How does a small helical protein grip a surface that mixes charged, polar and oily groups? Arginines, glutamines and hydroxyls give up water when covered and need new partners in return, while leucine, methionine and tyrosine offer surfaces that reward a close fit. That is the problem posed by this site on a winged helix-turn-helix domain-containing protein from Burkholderiaceae.

The target sequence is: MTQTQVLLKHLRKAGSITQREALLDHGVQSLTRRITELRDAGFNIHSSMRAHPVTGQRYCRYILGTPEKL

The starting minibinder is: MEEIRRLIERGFRFKEEREREFAEGKIMPENYKRILDEFDDIFDNIVNEILKLPESKERRRLLEEALNLKDDMPVLEVEVERRMEEERRRNQ

Backbone model:
């Protein structure tokens, strides 16, 4: 499976992902590029900006939304 | 080990310098977006080198440092896109 297919499978099951989860759990290193590919393919993915409560490190959680139906 | 730490430090300094230059208006938003894509590739390579090391506490620490750099990349991309949108409105 491609990294984009791995990411989509995870998102359909878990609903969201971060860069750390993508790398550590799935070996997907370029999460931002994979998200761009999925958005270009028509998937509705939101960027939720978060901060670690202990370290203050900013990060993004990507959240899969329902595709728009017309 | 020391080579990887040096790579991480260089990446961090380069990233900070580009961030400052962007905030000062010295880098156009379109060019900064391209530079952020290049950082993502650089940090991917650093992570790959760390993953080749034998498992250890030091390897975990290095990986955490590299991941902190990568965690910030999508935040910066959102900020760049926001800046580009604001400039587009002002230029009509």
């Amino acid at each position: 499976m491609t990294q984009t297919q791995v990411l989509l499978k995870h998102l359909r099951k878990a609903g969201s992902i971060t860069q750390r989860e993508a790398l550590l759990d799935h070996g997907v290193q370029s999460l931002t590029r994979r998200i761009t590919e999925l958005r270009d393919a028509g998937f509705n993915i939101h960027s939720s900006m978060r901060a670690h409560p202990v370290t203050g490190q900013r990060y993004c959680r990507y959240i899969l939304g329902t595709p728009e139906k017309l | 080990m020391e080579e990887i730490r040096r790579l991480i430090e260089r990446g961090f300094r380069f990233k900070e310098e580009r961030e400052r230059e962007f905030a000062e208006g010295k880098i156009m938003p379109e060019n900064y977006k391209r530079i952020l894509d290049e950082f993502d590739d650089i940090f991917d390579n650093i992570v790959n080198e760390i993953l080749k090391l034998p498992e250890s506490k030091e390897r975990r620490r290095l990986l955490e440092e590299a991941l902190n750099l990568k965690d910030d990349m999508p935040v910066l991309e959102v900020e760049v896109e926001r800046r580009m949108e604001e400039e587009r409105r002002r230029n009509q």

Every structure and every effect on binding here is a computed prediction, and none has been measured. Each candidate is built on the working design, the best so far, and compared with it. Changes always refer to the binder.

The starting design has no reliably modelled position on the target, so V75, in its third helix, has no known partner. If we make V75E, do we lose predicted affinity?

Result: No, predicted affinity is kept. Trading an oily side chain for an acid leaves the placement just as uncertain, and the change is set aside.

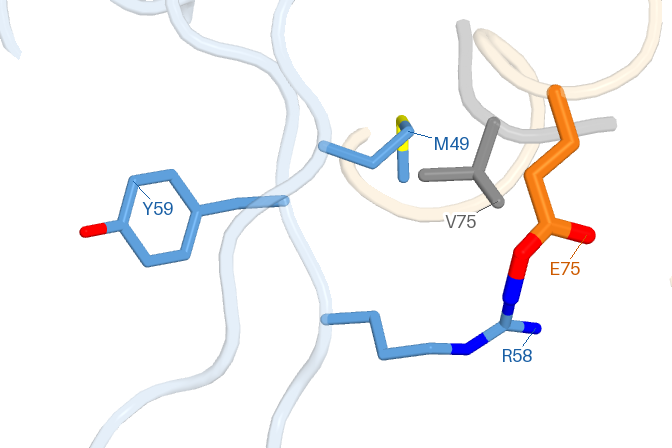
V75E near target M49, R58 and Y59, with the old side chain gray, the new one orange and target residues blue. These views use one predicted model apiece and draw its polar contacts as dashes; a bond that most other predictions lack is treated as absent in the text.

Binder E77, on the same helix, also has no known partner. What is the charge reversal E77K likely to do to binding?

Result: Likely nothing. The lysine finds no lasting contact with the target, and the working design stays as it is.

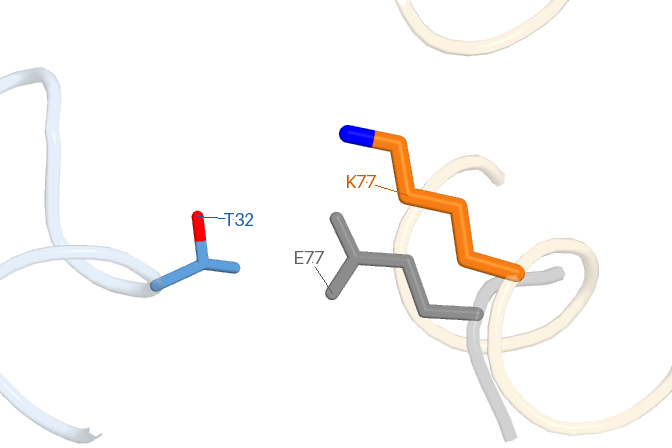
E77K with target T32.

Binder E19 in the first helix and N68 in the third are likewise unplaced. Does E19A/N68S/E77K reduce the modelled hold on the target?

Result: Yes, the modelled hold is reduced, and the set is dropped. E77K was neutral alone, which suggests the other changes or the combination, but no dependable contacts tell us more.

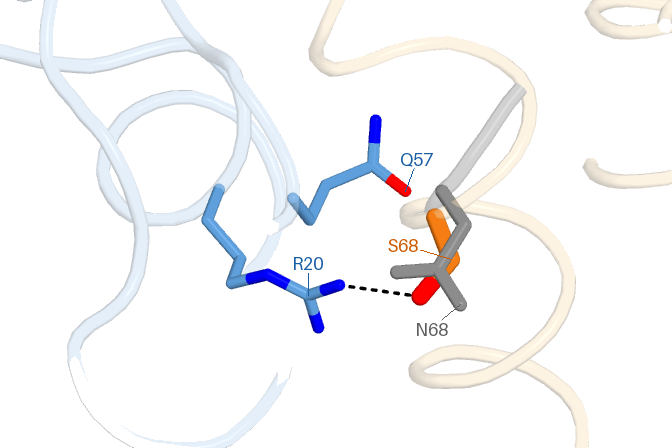
N68S with target R20 and Q57.

Binder D40 and D41 are adjacent acids in the second helix, as yet without assigned partners. How would you describe the impact of D40T/D41Y/V75L on binding?

Result: Negative, most likely. The candidate loses two charges and gains bulk, but it still has no clear placement, so we cannot single out a cause. It is discarded.

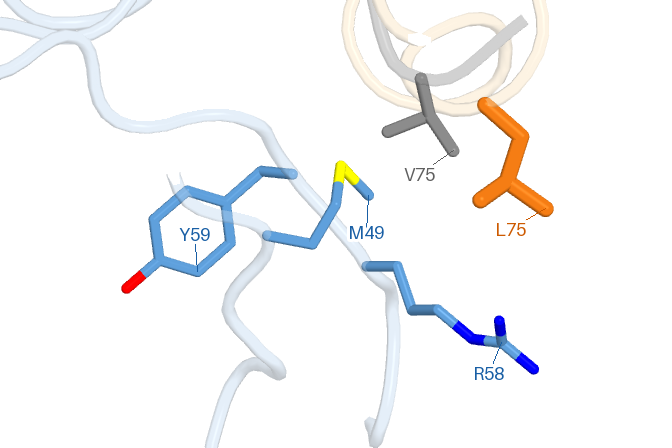
V75L with target M49, R58 and Y59.

Binder L51, in the second helix, has no established contact either. Is L51K/V75A/E77P a stronger predicted binder than the working design?

Result: No, it is predicted to be equivalent and is not kept. Proline usually disturbs a helix, but with both designs so poorly placed, this tie says little about tolerance.

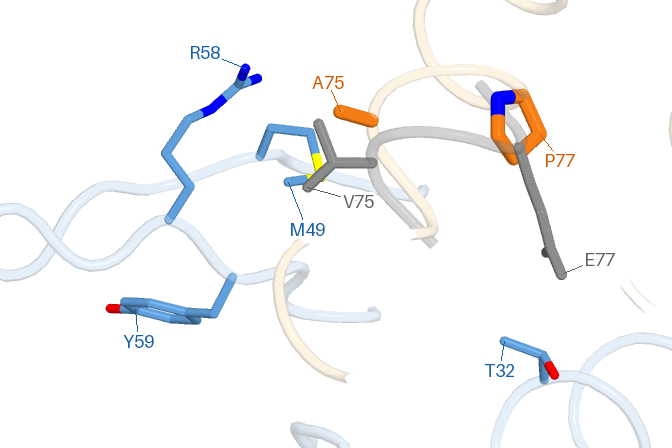
V75A and E77P with target T32, M49, R58 and Y59.

Binder D71 is another third-helix acid with no defined partner. If we make D71K, do we lose predicted affinity?

Result: Yes, predicted affinity falls, so D71 stays. A positive charge may suit an arginine-bearing surface poorly, though there is no trustworthy arrangement to confirm this.

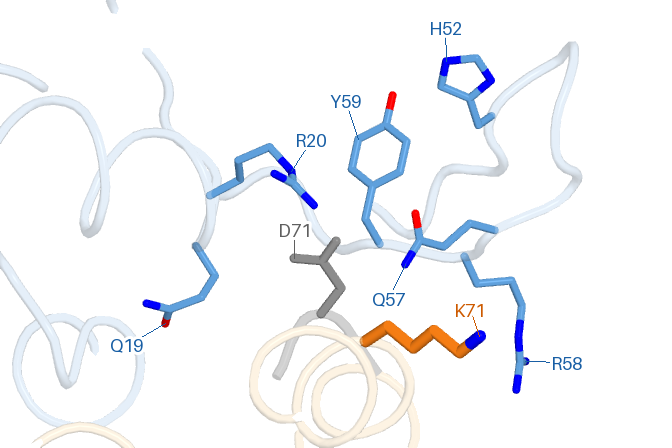
D71K with target Q19, R20, H52, Q57, R58 and Y59.

The same aspartate can instead become uncharged and oily. What is D71L likely to do to binding?

Result: Likely diminish it, again without a clear placement. Since both lysine and leucine do worse, the common cause may be losing aspartate's charge or small size. We keep D71.

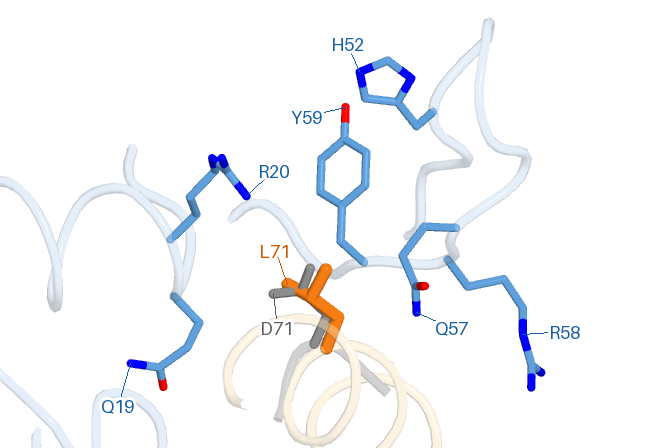
D71L with target Q19, R20, H52, Q57, R58 and Y59.

Binder K52 in the second helix and N68 and E79 in the third have no assigned contacts. Does K52R/N68S/E79L loosen the modelled hold?

Result: No, the modelled hold becomes firmer, and this becomes the working design. The binder now has a defined position: S68 hydrogen-bonds to target Q57, with a backbone bond as well, and L79 rests against target M49. R52 has no steady partner.

A polar anchor and an oily contact plausibly settle the third helix along the target's strands. No single change earns the credit, and N68S has already appeared in a weaker candidate.

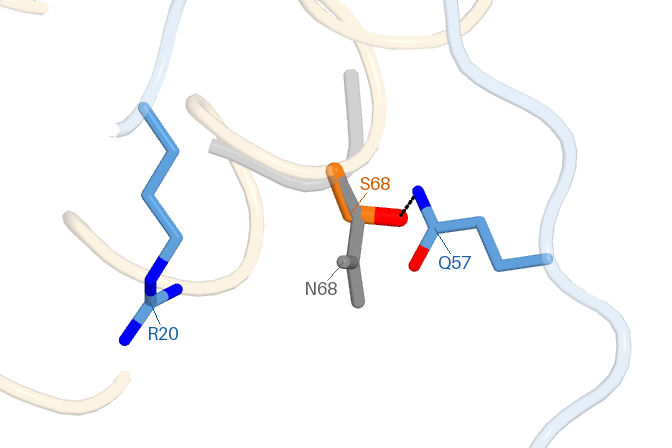
N68S with target R20 and Q57.

Binder V78 now lies against target S47, S48 and M49. How would you describe the impact of V78A on binding?

Result: Strongly negative, most likely. The defined placement disappears. Alanine lacks valine's two methyl branches, which probably supply close packing against this strand, so V78 stays.

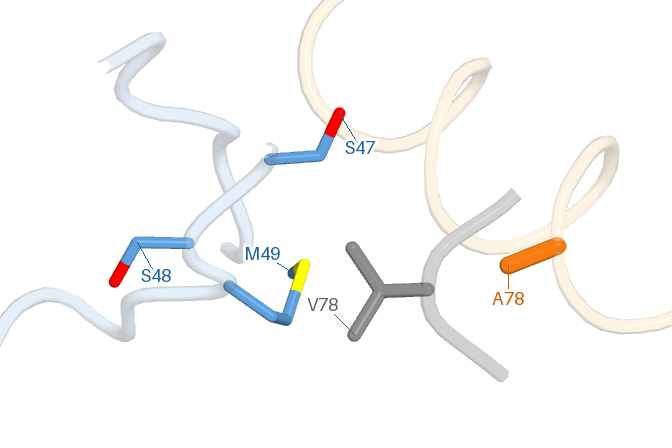
V78A with target S47, S48 and M49.

Binder D72 lies against target R58 and forms a salt bridge with it. Is D72M a stronger predicted binder than the working design?

Result: No, it is predicted to be weaker, and its position becomes uncertain. Methionine cannot replace a carboxylate's polar interactions, which this spot seems to need. D72 is retained.

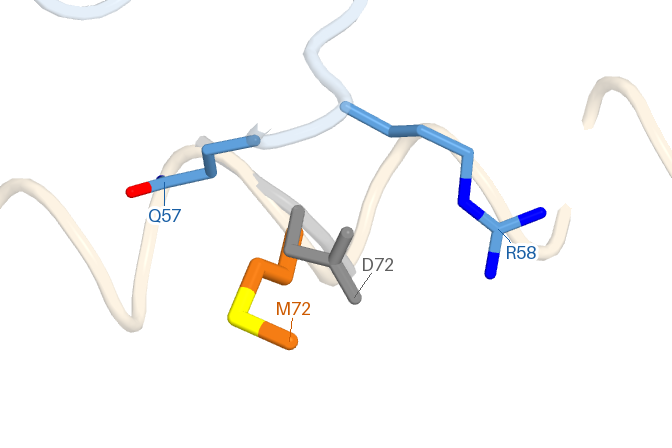
D72M with target Q57 and R58.

Binder E19 also forms a salt bridge with target R58. If we make E19R, do we lose predicted affinity?

Result: No, predicted affinity is kept. R19 has no steady contact. Elsewhere, binder D44 gains hydrogen bonds to target Q29 and S30, while binder D37 and D40 let go of target R33. The E19 bridge appears dispensable, but the change offers no gain and is left out.

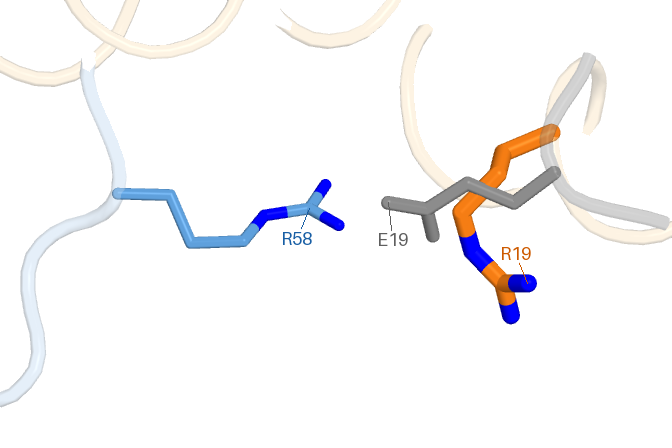
E19R with target R58.

Besides the E19 bridge, binder K70 touches target Q19, and binder P74, within the third helix, sits against target T32 and C60. What is E19A/K70M/P74D likely to do to binding?

Result: Likely nothing overall, so the set is not adopted. A19 has no lasting partner, M70 still touches Q19, and D74 hydrogen-bonds to T32. Binder D72 trades target R58 for Q57, binder V47 reaches target L23, and binder D44 loses its bridge to target R33. Gains and losses may be cancelling.

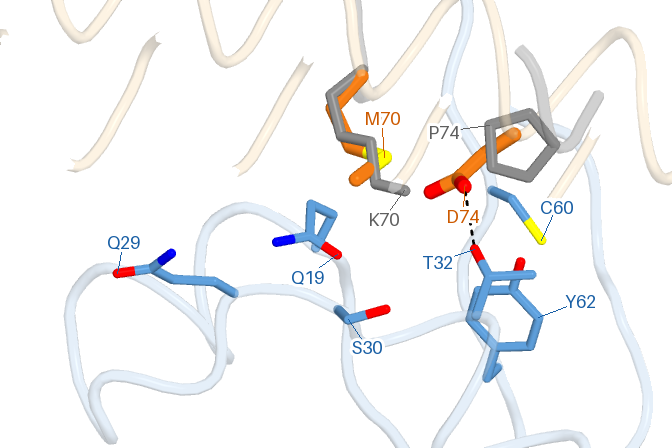
P74D and K70M with target Q19, Q29, S30, T32, C60 and Y62.

The working design still has P74 against target T32 and C60. Does P74D alone weaken the modelled hold?

Result: No, the modelled hold becomes much firmer, and P74D is carried forward. D74 only grazes target Q19, T32, C60 and Y62, so its own contacts hardly explain the gain. Elsewhere, binder F43 meets target Q19, V47 meets target L23, and K70 hydrogen-bonds to target T32, while the E19 bridge and D40's contacts with target S30 and R33 go.

Removing proline may let the helix seat better. The comparison also suggests that E19A, K70M or both masked this benefit before. Methionine could not make K70's side-chain hydrogen bond.

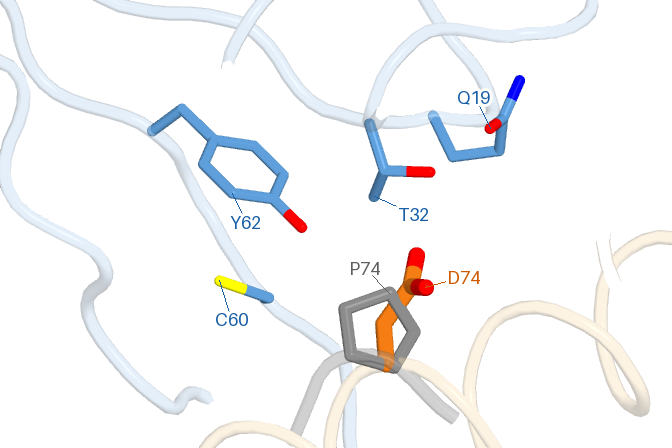
P74D with target Q19, T32, C60 and Y62.

Binder D37 now has a salt bridge and a backbone hydrogen bond with target R33, D40 hydrogen-bonds to target T32, and D71 lies against target Y59. How would you describe the impact of D37R/D40S/D71L on binding?

Result: Strongly negative, most likely, with no reliable placement left. Three acids vanish, and an arginine replaces a partner of R33, plausibly turning attraction into repulsion. D71L was also harmful alone earlier, so the blame may be shared. The set is dropped.

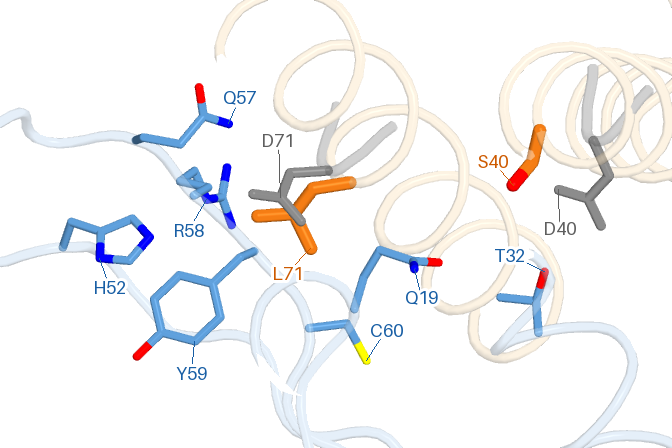
D71L and D40S laid onto the earlier design's pose, with target Q19, T32, H52, Q57, R58, Y59 and C60.

Binder D44 hydrogen-bonds to target S30 and forms a salt bridge with target R33. Is D44L a stronger predicted binder than the working design?

Result: No, it is predicted to be equivalent, so D44 stays. L44 leans on target Q29, while binder D40 shifts from T32 to S30 and R33. Neighbouring acids probably cover for the missing one.

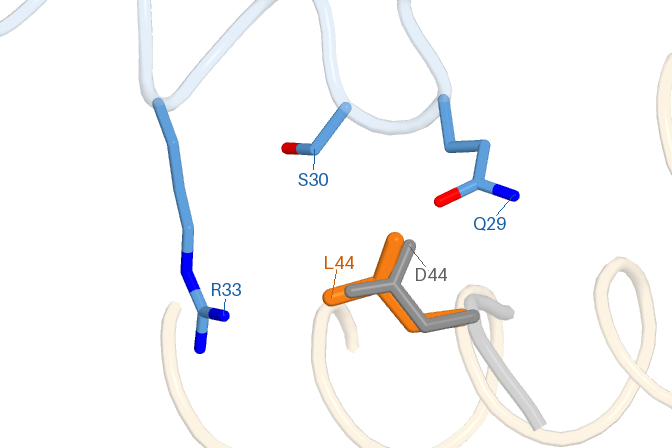
D44L with target Q29, S30 and R33.

Binder L51 brushes target Q29, R60 in the third helix has no steady contact, and D74 skims target Q19, T32, C60 and Y62. If we make L51S/R60Y/D74L, do we lose predicted affinity?

Result: No, predicted affinity is kept, and the working design is unchanged. S51 and Y60 have no lasting partners, L74 skims the same four residues, and some second-helix contacts reshuffle. Leucine's apparent adequacy supports the idea that P74D helped by removing proline more than by adding charge.

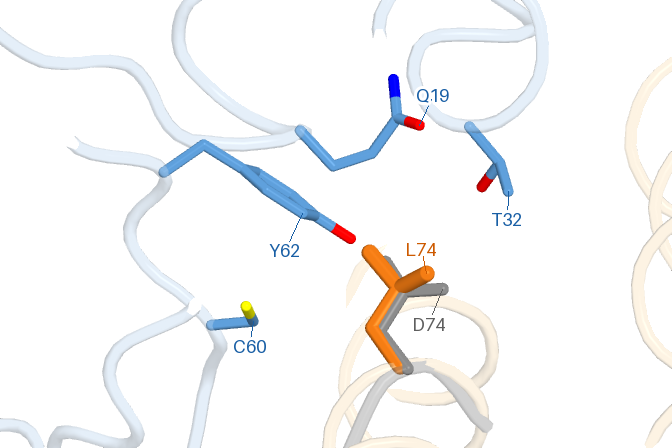
D74L with target Q19, T32, C60 and Y62.

Binder V75 nestles against target M49, R58 and Y59. What is V75M likely to do to binding?

Result: Likely diminish it, so V75 stays. M75 touches the same three residues, but binder L79 loses target M49 and F43 loses target Q19, despite new contacts from D40, D44 and D71. The longer side chain may nudge the binder out of its best fit.

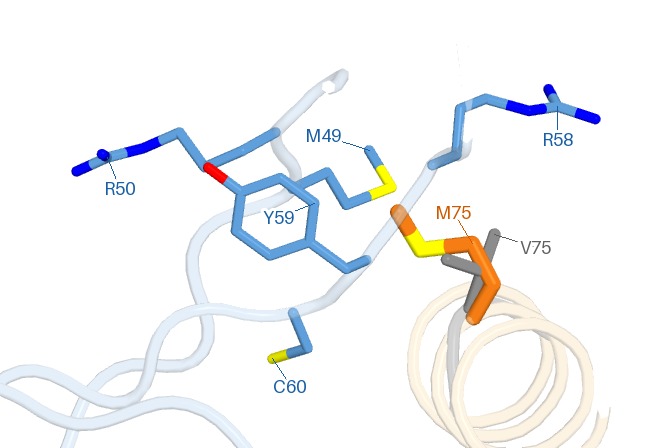
V75M with target M49, R50, R58, Y59 and C60.

Binder D41 and D44 both form salt bridges with target R33, D44 also bonds to target S30, and K70 touches target Q19 while hydrogen-bonding to target T32. Does D41E/D44N/K70E reduce the modelled hold?

Result: Yes, the modelled hold is greatly reduced, and the set is rejected. E41 has no steady partner, N44 bonds to target Q29 instead, and E70 keeps Q19 but loses T32. Binder D37 also loses its backbone bond to R33, and D40 leaves T32. Since D44L was tolerated, the cost probably comes from D41E, K70E or several polar links failing together.

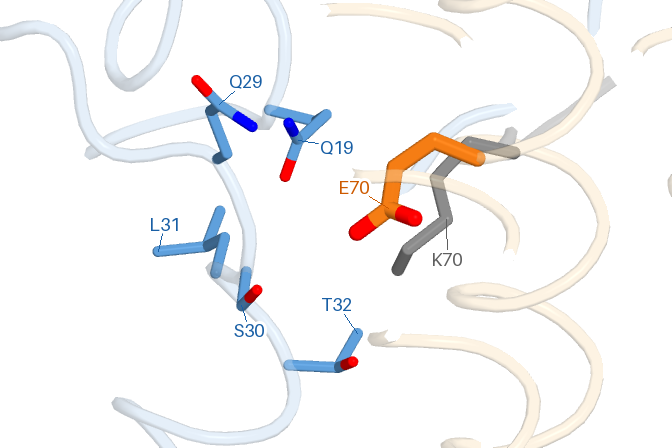
K70E with target Q19, Q29, S30, L31 and T32.

The best design overall carries K52R/N68S/P74D/E79L. It is predicted to bind far better than the start, with a confidently modelled interface.

Its sequence is: MEEIRRLIERGFRFKEEREREFAEGKIMPENYKRILDEFDDIFDNIVNEILRLPESKERRRLLEEALSLKDDMDVLEVLVERRMEEERRRNQ

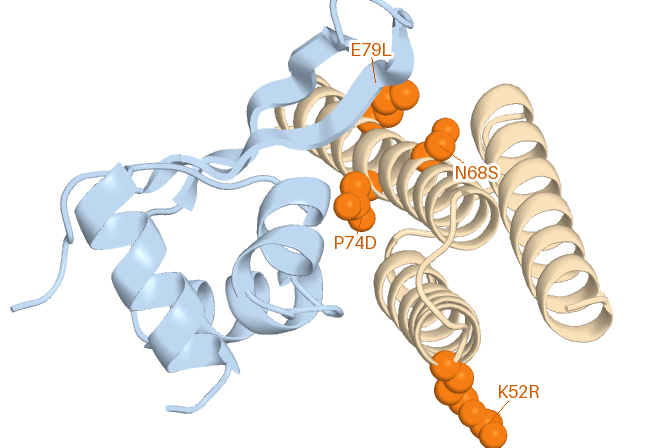
The final complex, with the target pale blue, the binder pale orange and side chains that differ from the start as orange spheres.

The predictions favor two binder helices that meet charge with charge and oily surface with closely fitting side chains. On the second helix, D37, D41 and D44 gather around target R33, with D44 the one shown to be replaceable alone. Binder D40 and K70 hydrogen-bond to target T32, and N48 to target Q29. Binder F43, V47, L63 and L67 cover the patch around target Q19 and L23, and E64 pairs with target R20, though these five and N48 were never varied.

Along the target's strands, the predictions favor small polar groups at binder 68 and 72 for target Q57, aspartate at 71 against target Y59, and compact V75 with L79 at target M49. Valine is preferred to alanine at 78, although its contact is not among those of the final interface. Position 74 appears to accept aspartate or leucine. The things to avoid are proline at 74, methionine at 72 or 75, lysine or leucine at 71, and sets of changes that strip away several partners of target R33 and T32 at once.